User: How can a small binder hold on to a surface where leucines and aromatic rings lie among charged and polar side chains? It has to cover the greasy parts without burying charges that have no partner. My target is a GNAT family acetyltransferase from Gammaproteobacteria, possibly just one domain, and the binder has 63 residues.

Target: MIHTPRLLLRQFERPDQPIMTALLGDAEFMAYSPSGAMTTAQAELRFEQLLNAYTLHGTGKLAVIEKSTGQLIGYCGLEAFEYQGEPCVELGYRLARSARGNGYATEASQVVLESAKKAGYSRILALTEHDNVRSKHILARLGFVARETGIFDGMQVQFFEKRW

Starting minibinder: MRSSFPIFRSREDMERFASSIIRSYKDDPSRLAELFKELFKQTGNREMRELYKELFEEVKRRS

In silico complex, binder last:
């Protein structure tokens, strides 16, 4: 479990399922994603991935809890994926519409990246939809450098990379 | 940002994930079948087809 001044980051737990699946089914929450809002079955399967990620891969996206309200407002963390035939980790975050504009994505991502450096990661990737200007600014502030563009899951994306 | 499904490095990891889903939903066979159908659709993997068949037979036995 990781603390920031305003946030608690922890692994997902089964009681998070109703809230997290509702967020995954929400079009505003899922803006700039290849799938958009998820169906019930898609959201539940995604929640099972989130719940099992640490057991399967040794890392995963964390539940982001706003301390002032105790509410689960989204996720942030490193998730395993494969890029160009090579295993990698990707930084990803999403926050509820009502929680945006408070600097929370940067706050959560900074502590995740600090934890990753201590754990021995030397390279982190991030992908964002081509037109997602705010996410590009956040990634730049976090020390990510723009790399190639491409198509991922049918969506035009910009790849970013951070190294130590 | 990213919503793709888990990267399985081995058959063992695939089986662990499928088994976790089966264990979590064993008392809701229609929901378990829906989840496994969605998992199958997104992977297309032959080993997942075999796990799906076994799940279906188990669900039918409990009906």
């Amino acid at each position: 479990m990781i603390h920031t001044p305003r946030l608690l980051l922890r692994q997902f737990e089964r009681p998070d399922q109703p809230i997290m699946t509702a967020l995954l089914g929400d079009a505003e929450f899922m803006a700039y994603s290849p799938s958009g809002a998820m169906t019930t079955a898609q959201a539940e399967l995604r929640f099972e991935q989130l719940l099992n990620a640490y057991t399967l891969h040794g890392t995963g996206k964390l539940a982001v809890i706003e301390k002032s309200t105790g509410q689960l407002i989204g996720y942030c963390g490193l998730e395993a994926f494969e890029y160009q035939g090579e295993p990698c980790v990707e930084l990803g975050y999403r926050l509820a519409r009502s929680a945006r504009g408070n600097g929370y994505a940067t706050e959560a991502s900074q502590v995740v990246l600090e934890s990753a450096k201590k754990a021995g990661y030397s390279r982190i990737l991030a992908l964002t939809e081509h037109d997602n200007v705010r996410s590009k600014h956040i990634l730049a502030r976090l020390g990510f450098v723009a790399r190639e563009t491409g198509i991922f899951d049918g969506m035009q994306v910009q790849f970013f990379e951070k190294r130590w | 940002m990213r919503s793709s499904f888990p990267i399985f490095r081995s058959r063992e990891d695939m089986e662990r994930f499928a088994s976790s889903i089966i264990r979590s939903y064993k008392d809701d066979p229609s929901r378990l079948a829906e989840l496994f159908k969605e998992l199958f659709k997104q992977t297309g993997n032959r080993e997942m087809r075999e796990l799906y068949k076994e799940l279906f037979e188990e669900v039918k036995r409990r009906s």

Model: That takes a match in both shape and chemistry, here across target helices and neighbouring strands. All structures and binding outcomes discussed here are computed predictions, not laboratory measurements.

User: What does S4R/F5L/I7L/F8I do to the starting design?

Model: In the binder's N-terminal loop, S4 grazes target R46, Q49 and F152, F5 rests on target L45 and Q49, I7 meets target F81 and E82, and F8 has no stable partner. The variant ranks better and becomes the current lead. L7 now meets target A80, the other new residues make no lasting contact, and binder M1 and R2 lose contacts with target Y93, R94 and F152. This does not explain the gain, and no single edit can be credited.

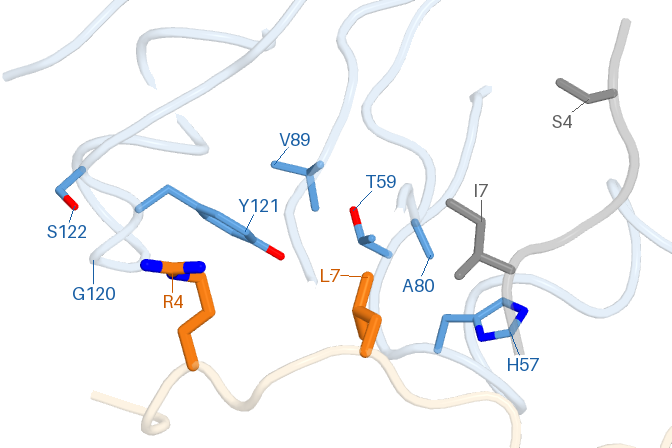
I7L and S4R, with the old binder overlaid on the new pose, show old side chains in gray, new in orange, and target residues including H57 and A80 in blue. Only one of the repeated predictions is pictured each time, with dashes for its possible hydrogen bonds; the discussion ignores those that don't recur across predictions.

User: What about E38F on that lead?

Model: Binder E38, in helix 2, lies against target A41, Q42 and L45. The edit ranks far worse, and no reliable binding arrangement is predicted. A rigid ring may not fit this partly polar spot.

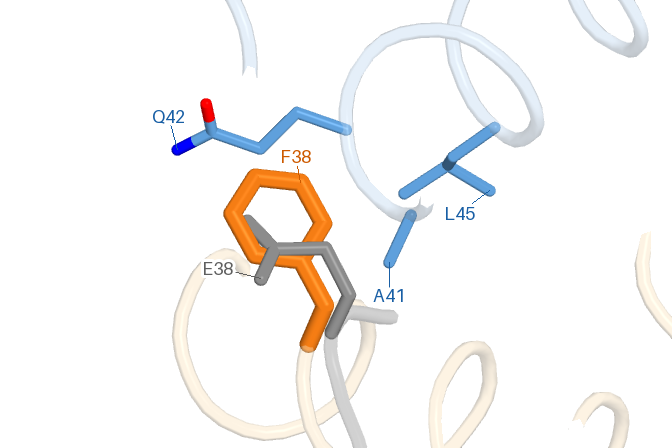
E38F is shown with target A41, Q42 and L45.

User: And F17T?

Model: Binder F17, in helix 1, sits among target L45, E48, Q49, N52 and L56. With threonine the design ranks far worse. T17 only brushes the first three, and the binder shifts, its S20 gaining a hydrogen bond to target E48 while its R31 loses packing against target E44. Threonine is probably too small to replace the ring.

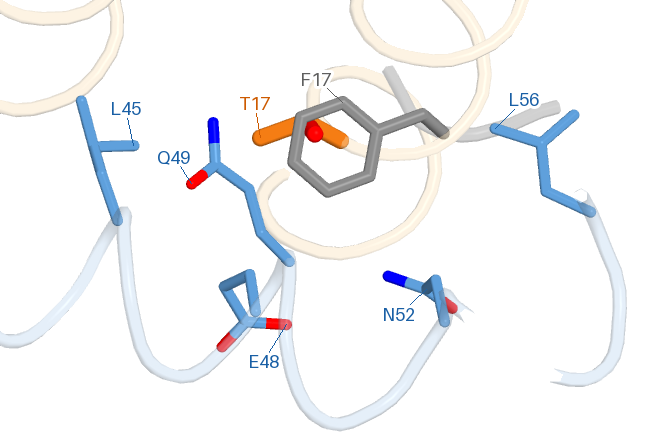
F17T is shown among target L45, E48, Q49, N52 and L56.

User: How does L39Y fare?

Model: Binder L39, in helix 2, touches target L45. Tyrosine ranks far worse. It still reaches L45, and the binder's loop gains contacts, but binder R31 no longer rests on target E44. The extra bulk may disturb how helix 2 sits.

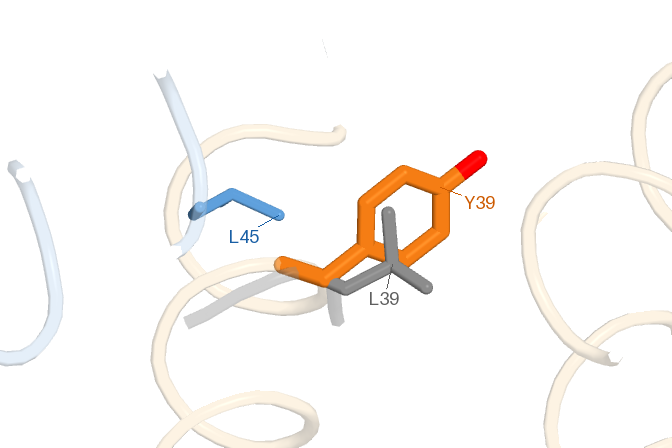
L39Y appears beside target L45.

User: What happens with L55I?

Model: Binder L55, in helix 3, has no regular contact with the target. The ranking is about the same, so the lead keeps leucine. Isoleucine also stays off the interface, which likely explains this.

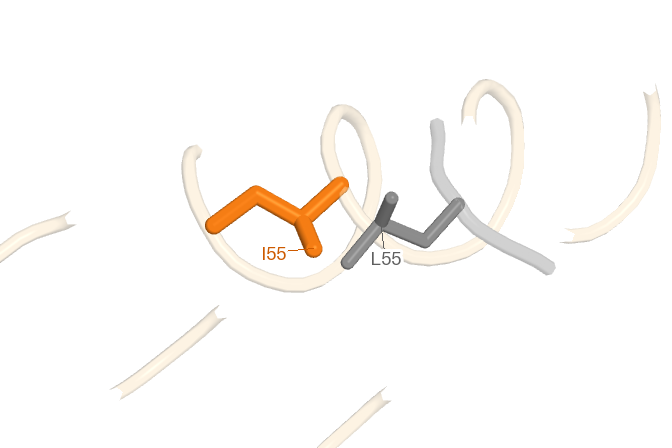
L55I is shown with no target residue close enough to draw.

User: What does F17Y do?

Model: It adds a hydroxyl to the binder ring that spans the target helix from L45 to L56. The result ranks far worse. Y17 keeps the other partners but loses target L45, while the binder's loop gains contacts with target Q49 and L56. The hydroxyl may displace the ring or be costly to bury. Together with threonine, this suggests a need for both size and nonpolar character.

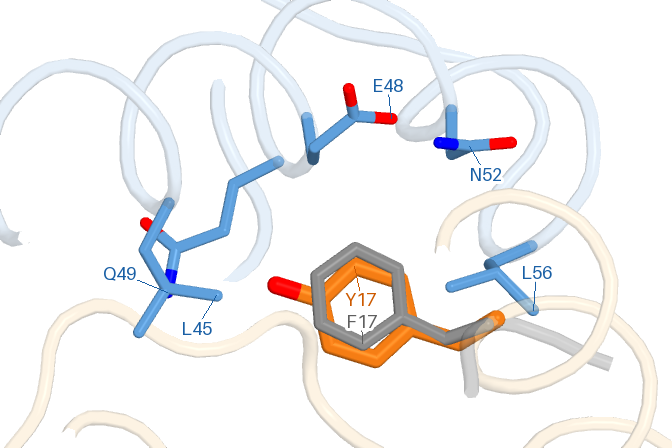
F17Y is drawn with target L45, E48, Q49, N52 and L56.

User: And L35A?

Model: Binder L35, in helix 2, leans on target E44 and L45. Alanine ranks far worse. It reaches neither, and binder R31 loses its packing against E44, although binder S24 gains a hydrogen bond to target E48. A methyl group probably leaves a gap.

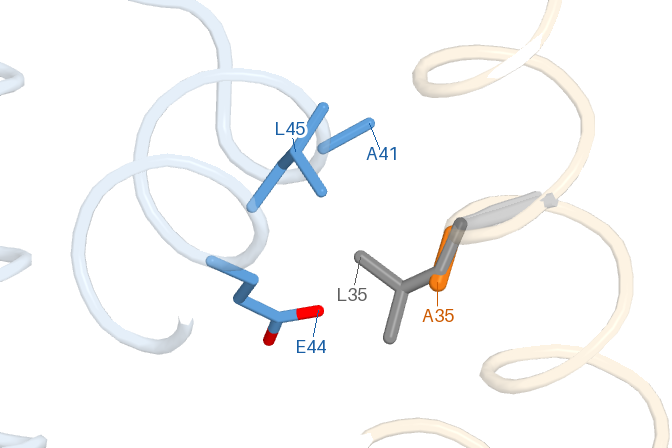
L35A is shown facing target A41, E44 and L45.

User: How about L39F?

Model: This again replaces a binder leucine resting on target L45. It ranks worse, a smaller setback than with tyrosine. F39 still touches L45, so the contacts give no clear cause. Both rings may crowd the site, with tyrosine's hydroxyl adding a further cost.

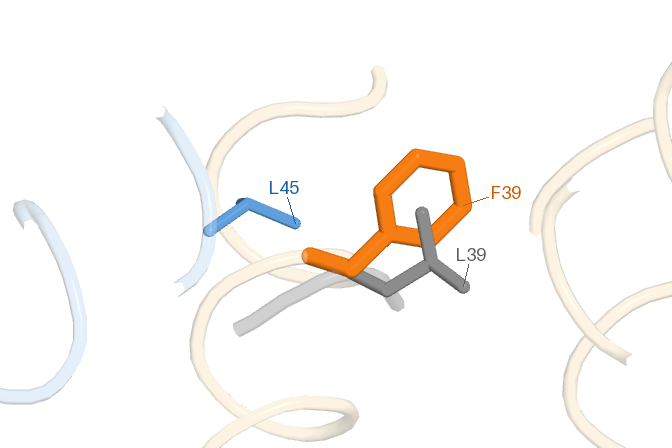
L39F appears next to target L45.

User: What comes of R9S?

Model: Binder R9, in the loop, just skims target H57. The design ranks about level, and the lead keeps arginine. Serine has no stable partner and the pose shifts, so that light contact apparently contributes little.

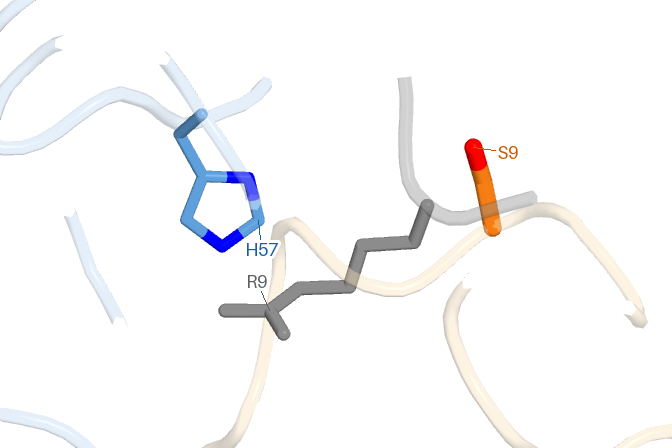
R9S is shown with target H57.

User: And a round with R2Y?

Model: In the current lead, binder loop residue R2 has no settled partner. The ranking hardly moves, and the edit is not kept. In a shifted pose, Y2 lies against target P34, L127, F152, D153 and V157. Added contact evidently need not improve predicted binding.

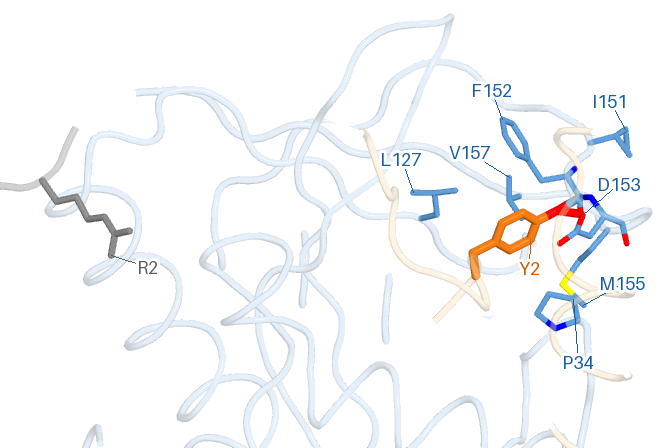
R2Y is shown near target P34, L127, F152, D153 and V157, with the old binder overlaid on the new pose.

User: What about R2E/L7I/S20Q/E38R?

Model: Binder R2 is free, L7 touches target A80, S20 in helix 1 hydrogen-bonds to target N52, and E38 meets target A41, Q42 and L45. The combination ranks far worse. The binder docks differently, with E2 grazing target F152, I7 on target R46, R38 on target T55, and Q20 unpartnered. Charge reversal at 38 or the lost hydrogen bond could be responsible, but the effects cannot be separated.

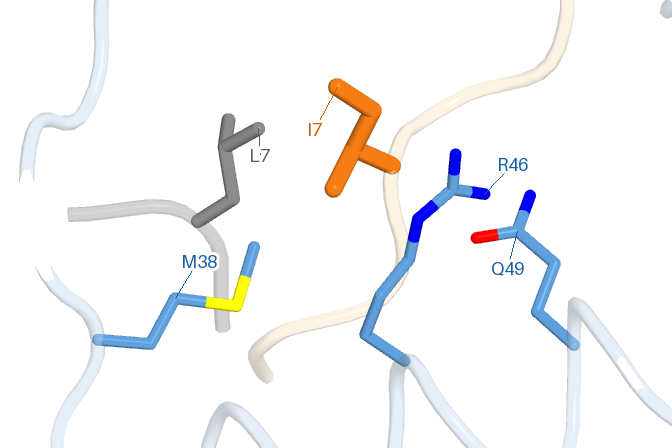
L7I is shown with target M38, R46 and Q49, with the old binder overlaid on the new pose.

User: How does L55V do?

Model: Binder L55 remains off the interface. Valine ranks about the same and is not adopted. The pose shifts, but V55 finds no partner either, suggesting that this position tolerates similar nonpolar residues.

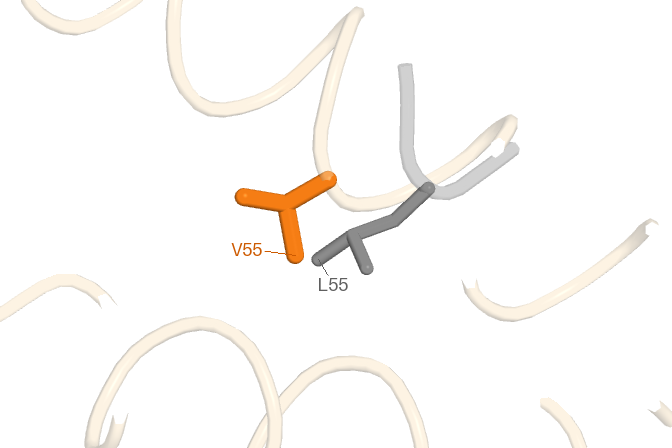
L55V is shown with the old binder overlaid on the new pose and no target residue in range.

User: What about L35I?

Model: This changes the binder leucine lying against target E44 and L45. It ranks better and joins the current lead. I35 has the same partners, so the contacts alone do not explain the gain. Unlike alanine, isoleucine preserves the nonpolar volume, and its branching may fit more snugly.

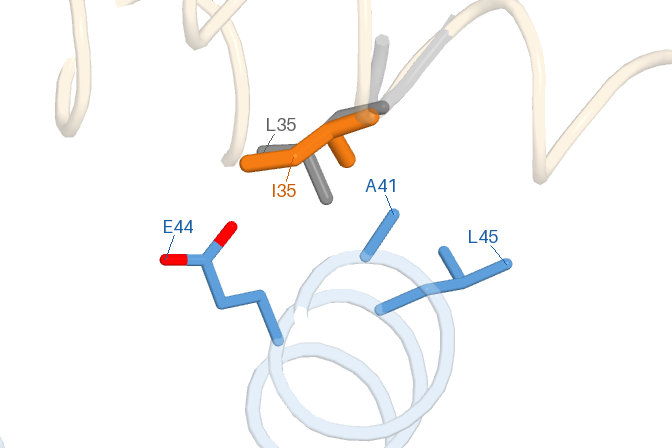
L35I is shown facing target A41, E44 and L45.

User: And S24G?

Model: Binder S24, in helix 1, hydrogen-bonds to target R14. Glycine ranks better and is carried forward. G24 scarcely reaches R14, and binder L7 loses a backbone hydrogen bond to target H57. However, binder R4 gains packing and a salt bridge with target E79, plus a backbone hydrogen bond to target Q49. Removing the side chain may let the binder settle in a way that helps the loop.

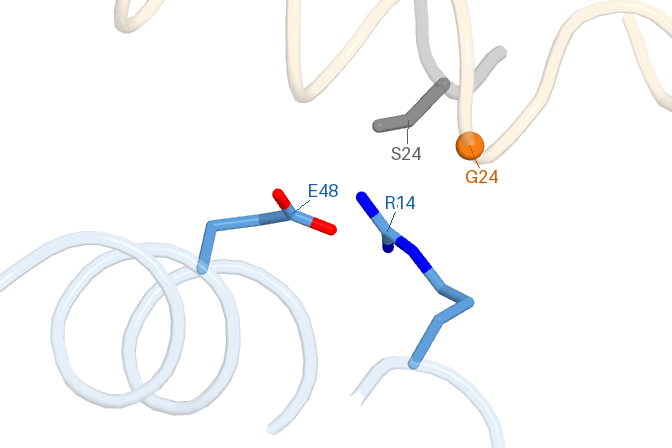
S24G is drawn with target R14 and E48.

User: What does R16I change?

Model: Binder R16, in helix 1, lightly touches target T55. The ranking is essentially unchanged, so arginine stays. I16 rests on target T55 and L56, and binder M1 picks up target M38. The added packing may only offset the loss of a well-solvated residue.

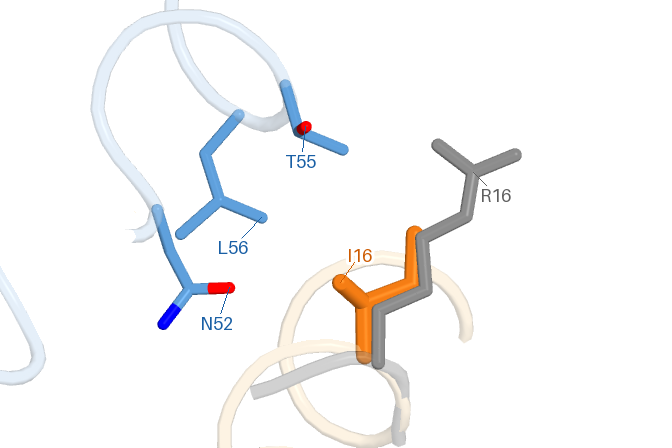
R16I appears with target N52, T55 and L56.

User: And P6D?

Model: Binder P6, in the loop, has no persistent target contact at this stage. Aspartate ranks better and enters the current lead. D6 is also unpartnered, but binder M1 now lies on target F81, E82 and F152, while binder R4 loses its backbone bond to target Q49. The benefit is probably indirect, as replacing a rigid proline could let the loop rearrange.

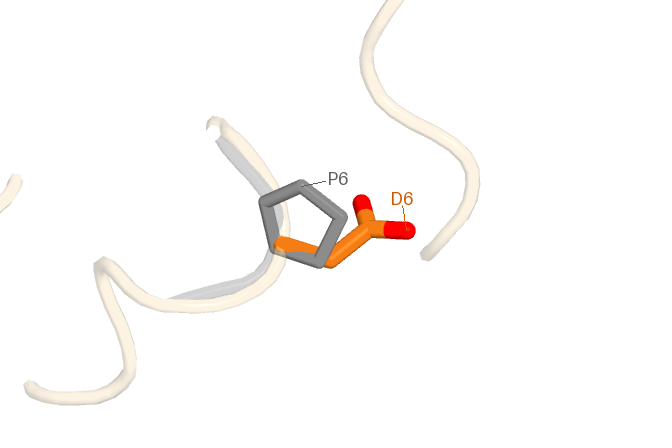
P6D is shown with no target residue near enough to draw.

User: How does M1L/L5F/E38D/Q42G turn out?

Model: Binder M1 covers target F81, E82 and F152, and L5 touches target Q49. In helix 2, E38 meets target A41, Q42 and L45, and the binder's own Q42 also touches that leucine. This set ranks far worse. L1 keeps target F81 and F152 and F5 adds target L45, but D38 only grazes its partners and G42 has none. The pose shifts, breaking binder R9's salt bridge to target E82 and binder S20's backbone bond to target R14. Shorter side chains and a helix-destabilizing glycine plausibly loosen helix 2, though no edit is isolated.

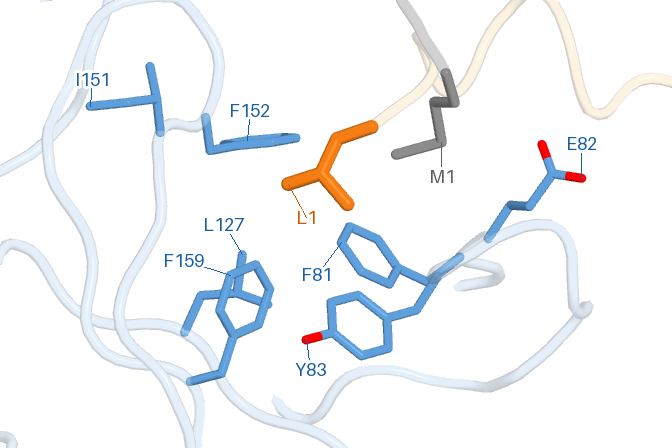
M1L is shown with target residues including F81, E82 and F152.

User: What about R2Y/R4Y/I8E/Y25W?

Model: Binder R2 is free, while R4 forms salt bridges with target E79 and E90 and bonds to the backbone of target A80, close to the target's positive R46 and K61. Binder I8 touches target L56, and Y25 in helix 1 hydrogen-bonds to target Q17 and rests on target E44. The variant ranks worse and is dropped.

Y2 meets target F81, Y83, F152 and F159. Y4 hydrogen-bonds to target K61 and E90 and touches target E79, F81 and F152, while W25 lies on target Q17 and E44 and bonds to target E48. But the R4 salt bridges are gone, E8 has no partner, and binder M1 loses its packing. These losses may outweigh the gains, though no one edit can be blamed.

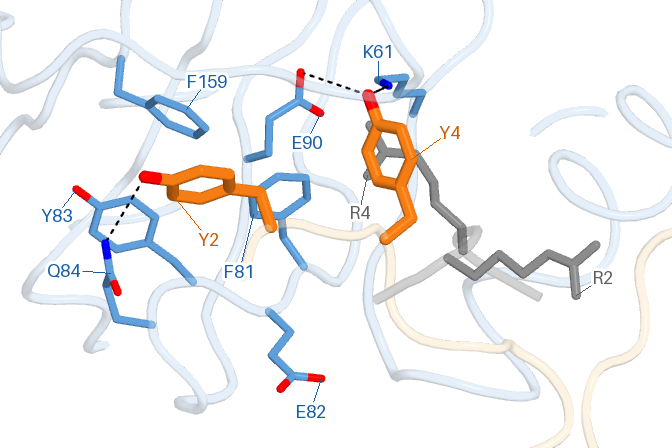
R4Y and R2Y are shown with target residues including K61, F81, Y83, E90 and F159.

User: Which design is best overall?

Model: The one carrying S4R/F5L/P6D/I7L/F8I/S24G/L35I, which ranks far better than the start and has a confidently predicted interface.

Final minibinder: MRSRLDLIRSREDMERFASSIIRGYKDDPSRLAEIFKELFKQTGNREMRELYKELFEEVKRRS

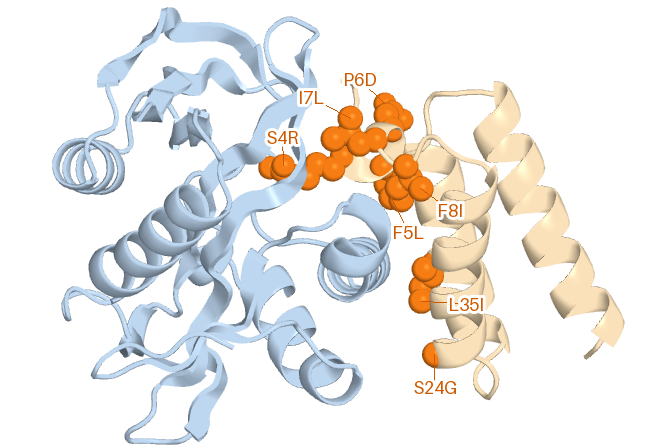
The final complex has the target in pale blue and the binder in pale orange, with side chains that differ from the start as orange spheres.

User: So what does this target want from a binder?

Model: The predictions favor closely fitted nonpolar packing around target L45, with phenylalanine at binder position 17, isoleucine at 35 and leucine at 39, flanked by binder E38 and Q42. Polar contacts border this core: binder S20 hydrogen-bonds to target R14 and N52, Y25 to target Q17, and R31 pairs with target E44. At binder position 24, glycine is preferred to serine.

In the favored loop, positive R4 pairs with target E79 and E90, and R9 with target E82. Nonpolar M1 and L7 cover the region around target F81, and I8 meets target L56. The individual worth of these loop contacts is less certain, though aspartate at binder position 6 ranks better than proline.

The predictions argue against threonine or tyrosine at binder position 17, alanine at 35, phenylalanine at 38 and aromatic rings at 39. Arginine or aspartate at 38 is suspect only from combined edits. Extra packing from positions 2 and 16, or conservative swaps at 55, brings no clear predicted gain.